Client: The target is a bacterial aminoglycoside phosphotransferase: MNLGEPMAKGNTAEIYLYDNKIVKLFKEYLPGTESMNEAKKQKYAYSCGLPVPNVFEVTKIHDRQAIIMEYVKGVS

The starting antibody Fv is: VH: EVQLVESGGGLVQPGGSLRLSCAASGFTFSNSYIHWVRQSPGKGLEWVARIFPEPSFTRYADSVKGRFTISADTSKNTAYLQMNSLRAEDTAIYYCSRPEYSRGRDLDYWGQGTLVTVSS VL: DIQMTQSPILLSASVGDRVTITCRASQDIFFALAWYQQRTNGSPRLLIYSANKLHSGVPSRFSGSRSGTDFTLTISSLQPEDIADYYCQQDDLTSYTFGAGTKVEIK

Modelled complex:
Amino acid sequence: MNLGEPMAKGNTAEIYLYDNKIVKLFKEYLPGTESMNEAKKQKYAYSCGLPVPNVFEVTKIHDRQAIIMEYVKGVS
Amino acid sequence: EVQLVESGGGLVQPGGSLRLSCAASGFTFSNSYIHWVRQSPGKGLEWVARIFPEPSFTRYADSVKGRFTISADTSKNTAYLQMNSLRAEDTAIYYCSRPEYSRGRDLDYWGQGTLVTVSS
Amino acid sequence: DIQMTQSPILLSASVGDRVTITCRASQDIFFALAWYQQRTNGSPRLLIYSANKLHSGVPSRFSGSRSGTDFTLTISSLQPEDIADYYCQQDDLTSYTFGAGTKVEIK
């Protein structure tokens, strides 16, 4: 799977646009539970009506933790 | 119009195998999750597996891990559930289902189901 | 795993009655709960998502509410076409968990 160039980089993760979805790819040094913990917080915030992207999936891409989420145009 | 049509159900002996198909139409197949959910006689609903066809991401319920494989053929707009090492407790009506894209996870559309009976 | 305890198992009511069905989650799931209807010989149909949001095309007599880990589906005035089994469902990102179901019938 080739994600191309990230649309954003930070200390903990890189953000990609892939096939009209957002892929948040976590840095390798982070604990193995980091992506799932973050995704659960975001999903529950979404369920409460907060304006956050919906979480589609928590997975690994090339052995790195990843969250797949809704692409909301005009929001990063 | 979104349609999901399951097929491939039938009678099978314990330890046997069966492959279910979910033929999909009315939406962009490569851009949508497909789930399998089963309903046992006298029991409620149990989620089984999901796939996002491209790129392929899969997830399974613990009760079927290692025995069932979900797959998809985007050229045929069809998802599959390969069921191996079948047990009596796998007897159920098997539904395929998909969410609306923007919600991503609620099961908005359902097929009519296909019956799998695992019995001697 | 998060357990969903649904009650009652069977509910008999008259046409026009207010009907309530309850699900309790074993952990706080905030508003991440959905309700489904399944008529005899039919497939499940999404009614309510995010605990209290009405799915498109669902009659307004259906509503959902949350109090802590207790969730309620309400039918404000039961109609003959509402004879069905009803299921709650939570989603913890690893799997979906359904309640055991409530059969609603007309007495």

Consultant: Every structure and binding outcome here is a prediction, with nothing measured.

Client: I number each chain sequentially, marking the antibody's heavy and light chains H: and L: and leaving target residues unprefixed. What do H:P55W and L:T94V do in the first trial?

Consultant: H:P55 touches M1 and Y18, and L:T94 touches M36. The pair is predicted to be beneficial and gives the new working design. L:V94 stays against M36, while H:W55 also reaches V23 and I68. Covering more nonpolar surface probably helps, though neither mutation is isolated.

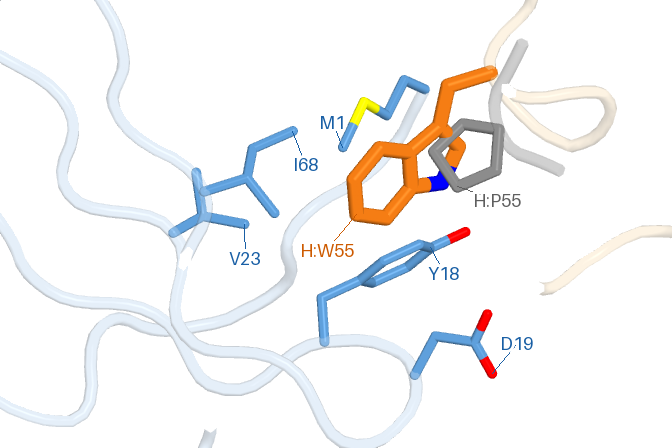
H:P55W, with the old side chain gray, the new one orange, and target residues M1, Y18, D19, V23 and I68 blue. Only one of the repeated predictions is pictured each time, with dashes for its possible hydrogen bonds; some don't hold up in repeat predictions, and the text doesn't count them.

Client: What about H:W55G?

Consultant: The tryptophan lies against M1, Y18, V23 and I68. This variant ranks lower. Glycine makes no lasting contact, suggesting that the large ring matters.

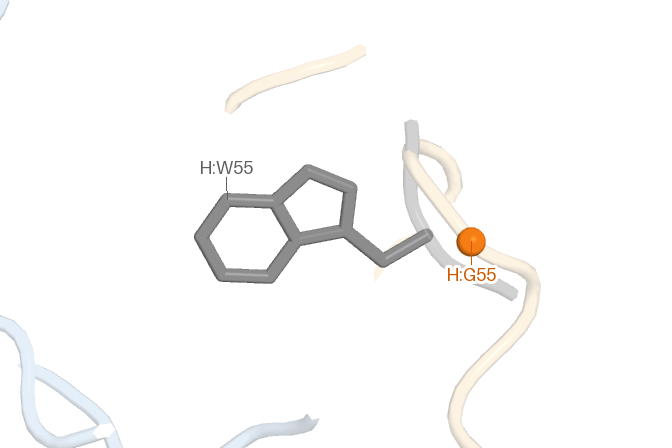
H:W55G, with the old binder overlaid on the new pose and no target residue near enough to draw.

Client: And H:W55E?

Consultant: Taking the same ring off that patch, this time for an acid, is predicted to be harmful. H:E55 hydrogen-bonds to the M1 and H62 backbones and touches K60 and I61, while H:R50 loses its salt bridge to E57. Polar contacts seem a poor substitute for nonpolar burial.

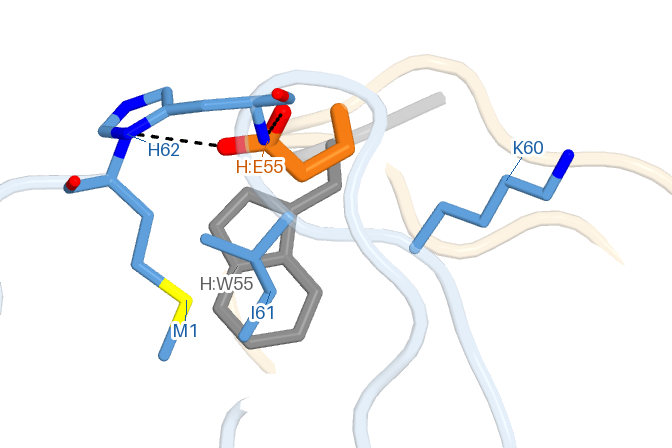
H:W55E near M1, K60, I61 and H62, with the old binder overlaid.

Client: How does H:R59L fare?

Consultant: H:R59 hydrogen-bonds to the V58 backbone. The mutant is expected to be a weaker binder, so arginine stays. Leucine finds no steady partner, and the site may prefer a long, positive side chain.

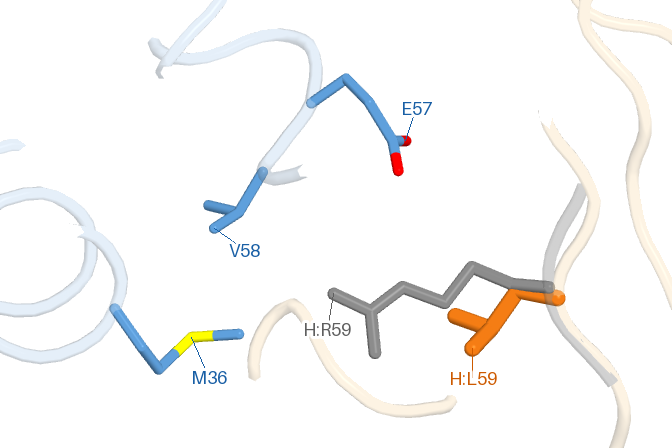
H:R59L beside M36, E57 and V58.

Client: What happens with H:R103Y and L:F31L?

Consultant: H:R103 bonds to N54 through its backbone; L:F31 does likewise with S47 and rests against S47 and C48. The pair ranks far lower. H:Y103 meets K21 and F56 instead, and L:L31 only grazes S47 and C48. Either lost hydrogen bond could contribute, as could the reduced light-chain packing.

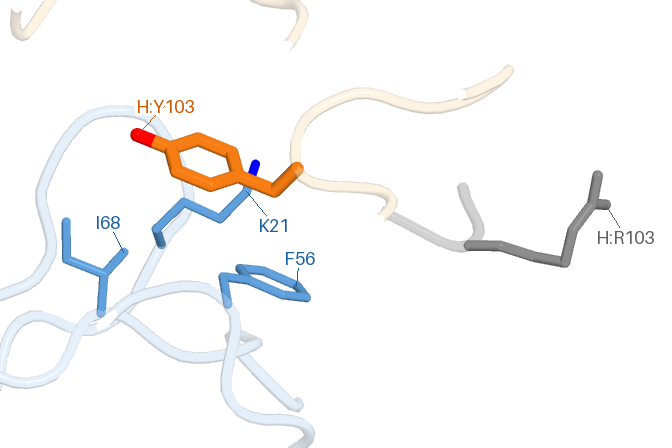
H:R103Y near K21, F56 and I68, with the old binder overlaid.

Client: And H:F57S with H:Y101F?

Consultant: H:F57 touches T59, I61 and I68. H:Y101 lies against K21 and F56 and hydrogen-bonds to K21 and the N20 backbone. The combination is predicted to be neutral and is not kept. H:S57 bonds to E57 and T59, while H:F101 retains only the packing, so gains may offset losses.

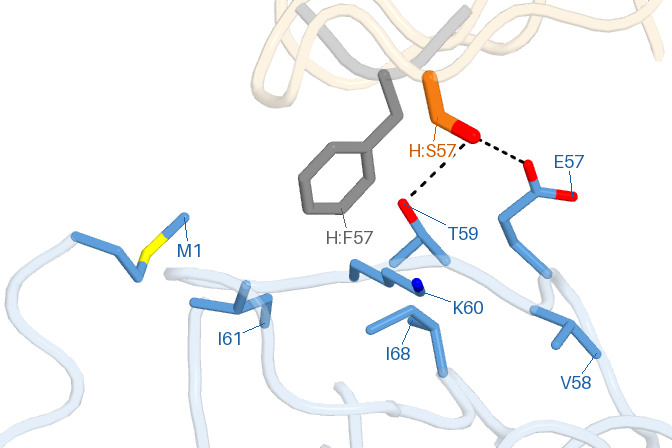
H:F57S among target residues including E57, T59, I61 and I68.

Client: What of H:Y101R with L:A32M?

Consultant: H:Y101 engages N20, K21 and F56, and L:A32 touches Y44. Together the mutations are predicted to be deleterious. H:R101 holds no steady contact, and L:M32 meets K43 instead. Losing the aromatic ring beside F56 is one plausible cause, and methionine's bulk another.

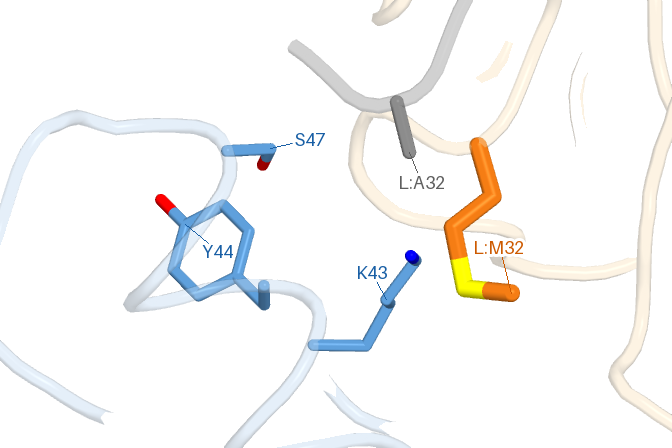
L:A32M beside K43, Y44 and S47.

Client: How about H:W55S?

Consultant: This removes the ring from M1, Y18, V23 and I68, and the design ranks lower. The pose shifts, serine bonds to the K60 backbone, and H:Y33 and H:R50 lose their polar links to E57. Tryptophan may help hold the binder in place.

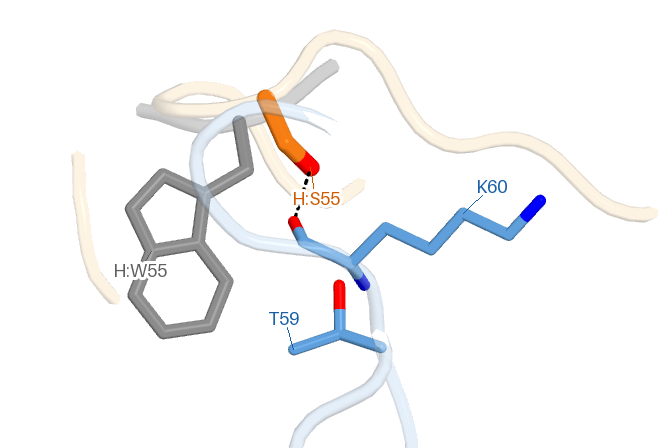
H:W55S near T59 and K60, with the old binder overlaid.

Client: What do H:R105D and L:D92N do?

Consultant: H:R105 touches F56 and bonds to its backbone, but sits near the similarly charged K43. L:D92 just brushes M36 and K40. A weaker binder is expected. H:D105 forms a salt bridge with K43 but gives up F56, and L:N92 skims K40 and Y44. The F56 contacts may outweigh charge matching, though the two mutations cannot be separated.

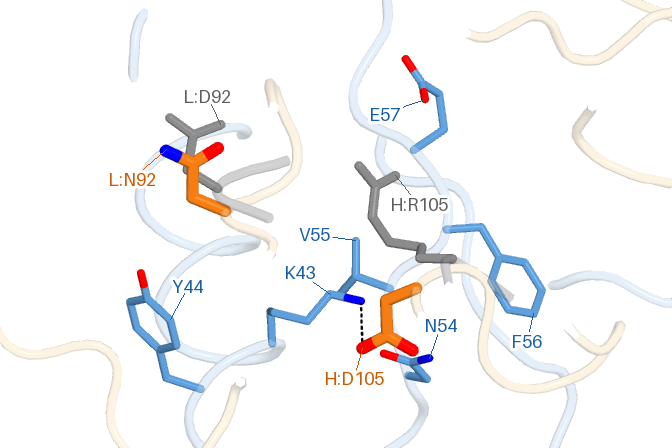
H:R105D and L:D92N, with target residues including K43, Y44 and F56.

Client: And H:F52S?

Consultant: H:F52 leans against K21. The mutation is predicted to be helpful and joins the working design. Serine has no steady contact itself, but H:E54 gains a salt bridge with K21, perhaps because removing the ring makes room.

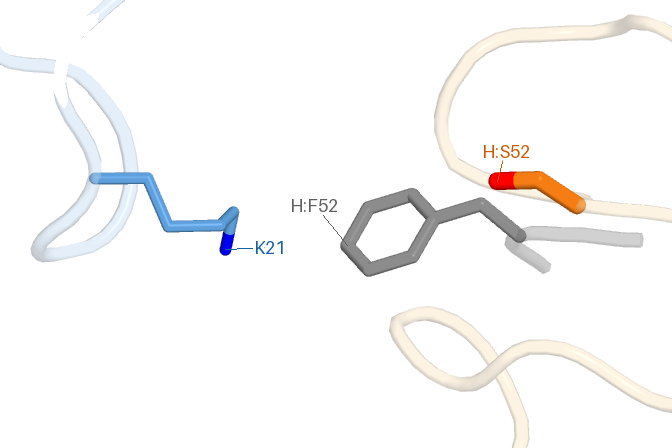
H:F52S beside K21.

Client: How do H:F57T and L:F31Y compare with that?

Consultant: H:F57 now touches E57 and T59, and L:F31 touches S47 and C48. This design ranks higher, and both mutations carry forward. H:T57 hydrogen-bonds to E57, while L:Y31 preserves the packing and the backbone bond to S47. A small polar residue may suit the surface around E57, but either mutation could be responsible.

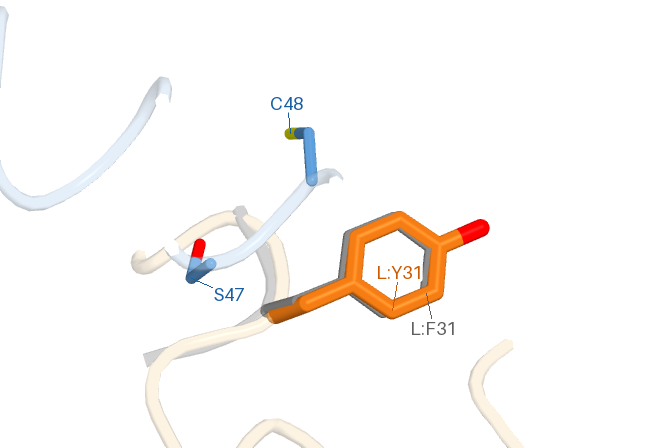
L:F31Y beside S47 and C48.

Client: What about H:Y33S?

Consultant: H:Y33 contacts F56 and E57, hydrogen-bonding to the latter. The mutant is expected to be a stronger binder and becomes the working design. H:S33 has no lasting partner, but H:S52 now bonds to E57, and the H:W55 backbone to T59. Less bulk may let the neighbouring loop settle closer.

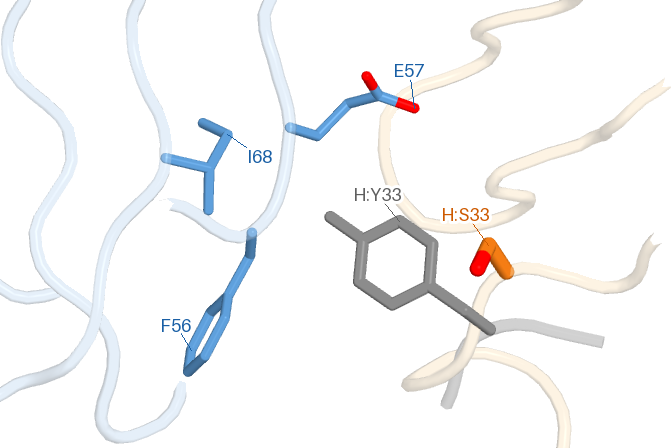
H:Y33S near F56, E57 and I68.

Client: What does H:W55G do in this background?

Consultant: The tryptophan now spans M1, Y18, V23, T59, I61 and I68. Its removal is predicted to be highly deleterious. Glycine keeps none of those contacts, and H:S52 loses its bond to E57, consistent with the ring anchoring this loop.

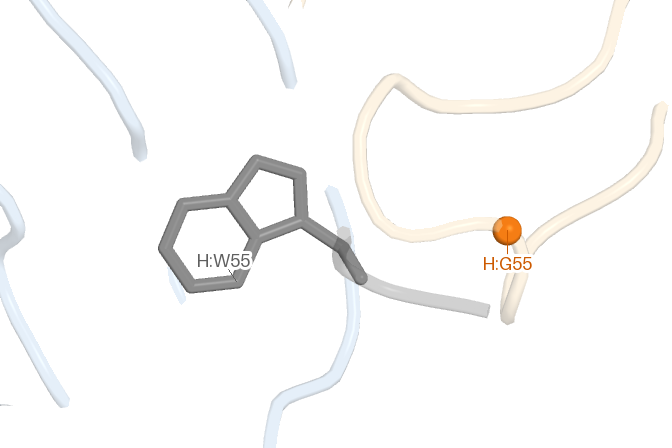
H:W55G, with the old binder overlaid and no target residue within drawing range.

Client: And L:L93Y?

Consultant: L:L93 nestles among M36, A39, K40, K43 and V55. The variant ranks far lower. Tyrosine keeps those neighbours, adds V58 and bonds to the A39 backbone, so its own contacts don't explain the drop. Its size may disturb the wider fit, since H:W55 loses T59 and H:Y101 its backbone bond to N54.

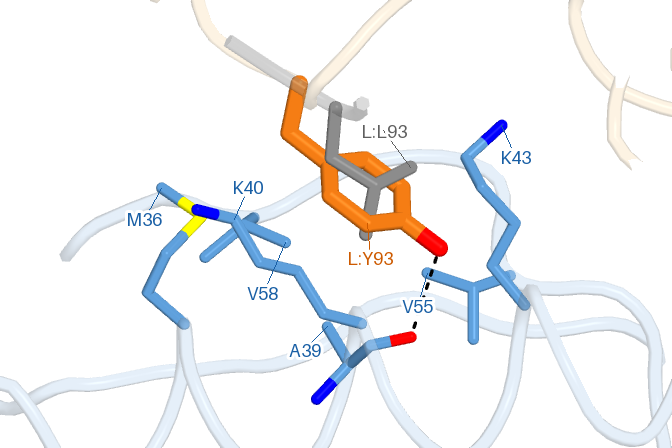
L:L93Y among M36, A39, K40, K43, V55 and V58.

Client: What about H:S52A with H:R59K?

Consultant: H:S52 bonds to E57, and H:R59 to the V58 backbone. The pair is predicted to be harmless, leaving the working design unchanged. Alanine only brushes E57, and lysine grazes E57 and V58. Neither hydrogen bond looks essential, perhaps because small size and positive charge are respectively preserved.

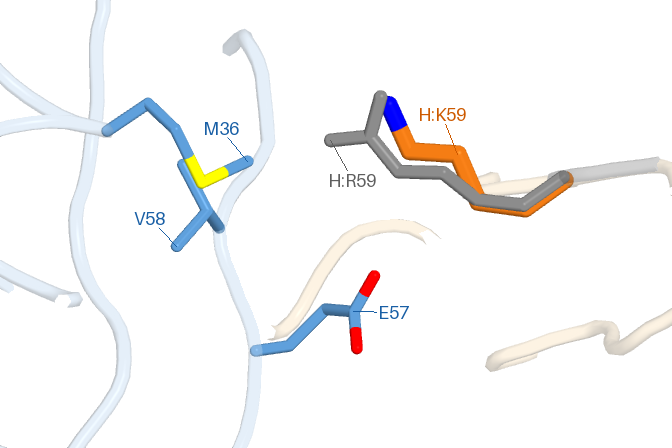
H:R59K near M36, E57 and V58.

Client: And H:S52G with L:Y31N?

Consultant: H:S52 engages E57, while L:Y31 covers S47 and C48. The result is expected to be a much weaker binder. Glycine loses E57, and asparagine scarcely reaches S47. Lost aromatic packing or a more flexible heavy-chain loop could be responsible.

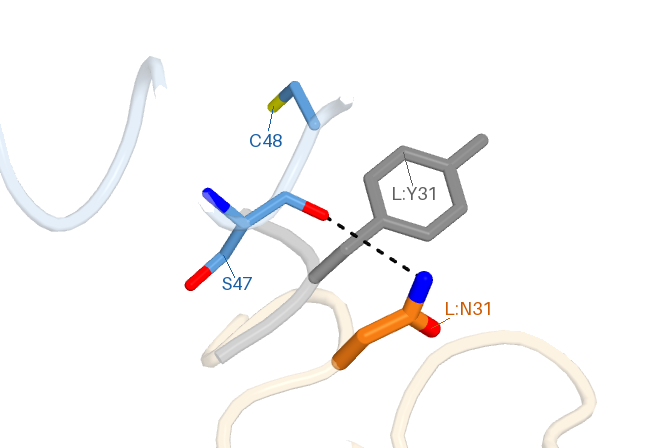
L:Y31N beside S47 and C48.

Client: Which design is best overall?

Consultant: The one carrying H:Y33S, H:F52S, H:P55W, H:F57T, L:F31Y and L:T94V. It ranks far higher than the start, with a confidently predicted interface: VH: EVQLVESGGGLVQPGGSLRLSCAASGFTFSNSSIHWVRQSPGKGLEWVARISPEWSTTRYADSVKGRFTISADTSKNTAYLQMNSLRAEDTAIYYCSRPEYSRGRDLDYWGQGTLVTVSS VL: DIQMTQSPILLSASVGDRVTITCRASQDIFYALAWYQQRTNGSPRLLIYSANKLHSGVPSRFSGSRSGTDFTLTISSLQPEDIADYYCQQDDLVSYTFGAGTKVEIK

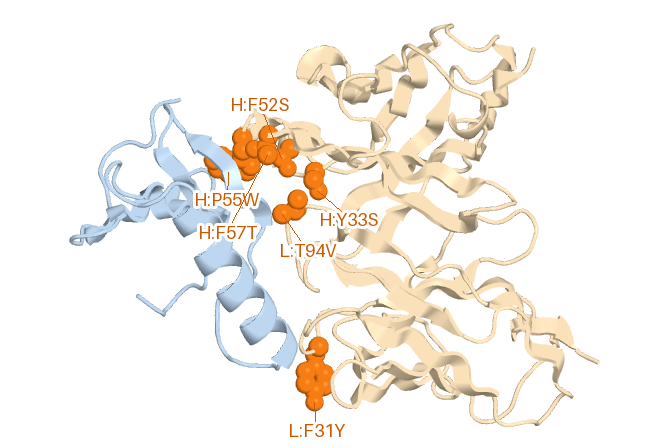
The final complex, with the target pale blue, the binder pale orange and mutated side chains as orange spheres.

Client: So what does this target want from a binder?

Consultant: The predictions favor tryptophan at H:55, against the patch around Y18, V23 and I68, and leucine at L:93, against the helix from M36 to K43. They prefer serine to aromatic rings at H:33 and H:52, and arginine to leucine at H:59, where lysine also seems tolerated.

Less certainly, since the evidence comes from paired mutations, they favor aromatics at L:31 by S47 and C48 and at H:101 by F56, a small polar residue at H:57, and keeping L:A32, H:R103 and H:R105. The modelled interface also holds salt bridges from H:R50 to E57, H:E54 to K21 and L:D91 to K43, though no trial mutates those positions.

The predictions argue against small or acidic residues at H:55, tyrosine at L:93, and trusting a new hydrogen bond or salt bridge without checking what is lost elsewhere.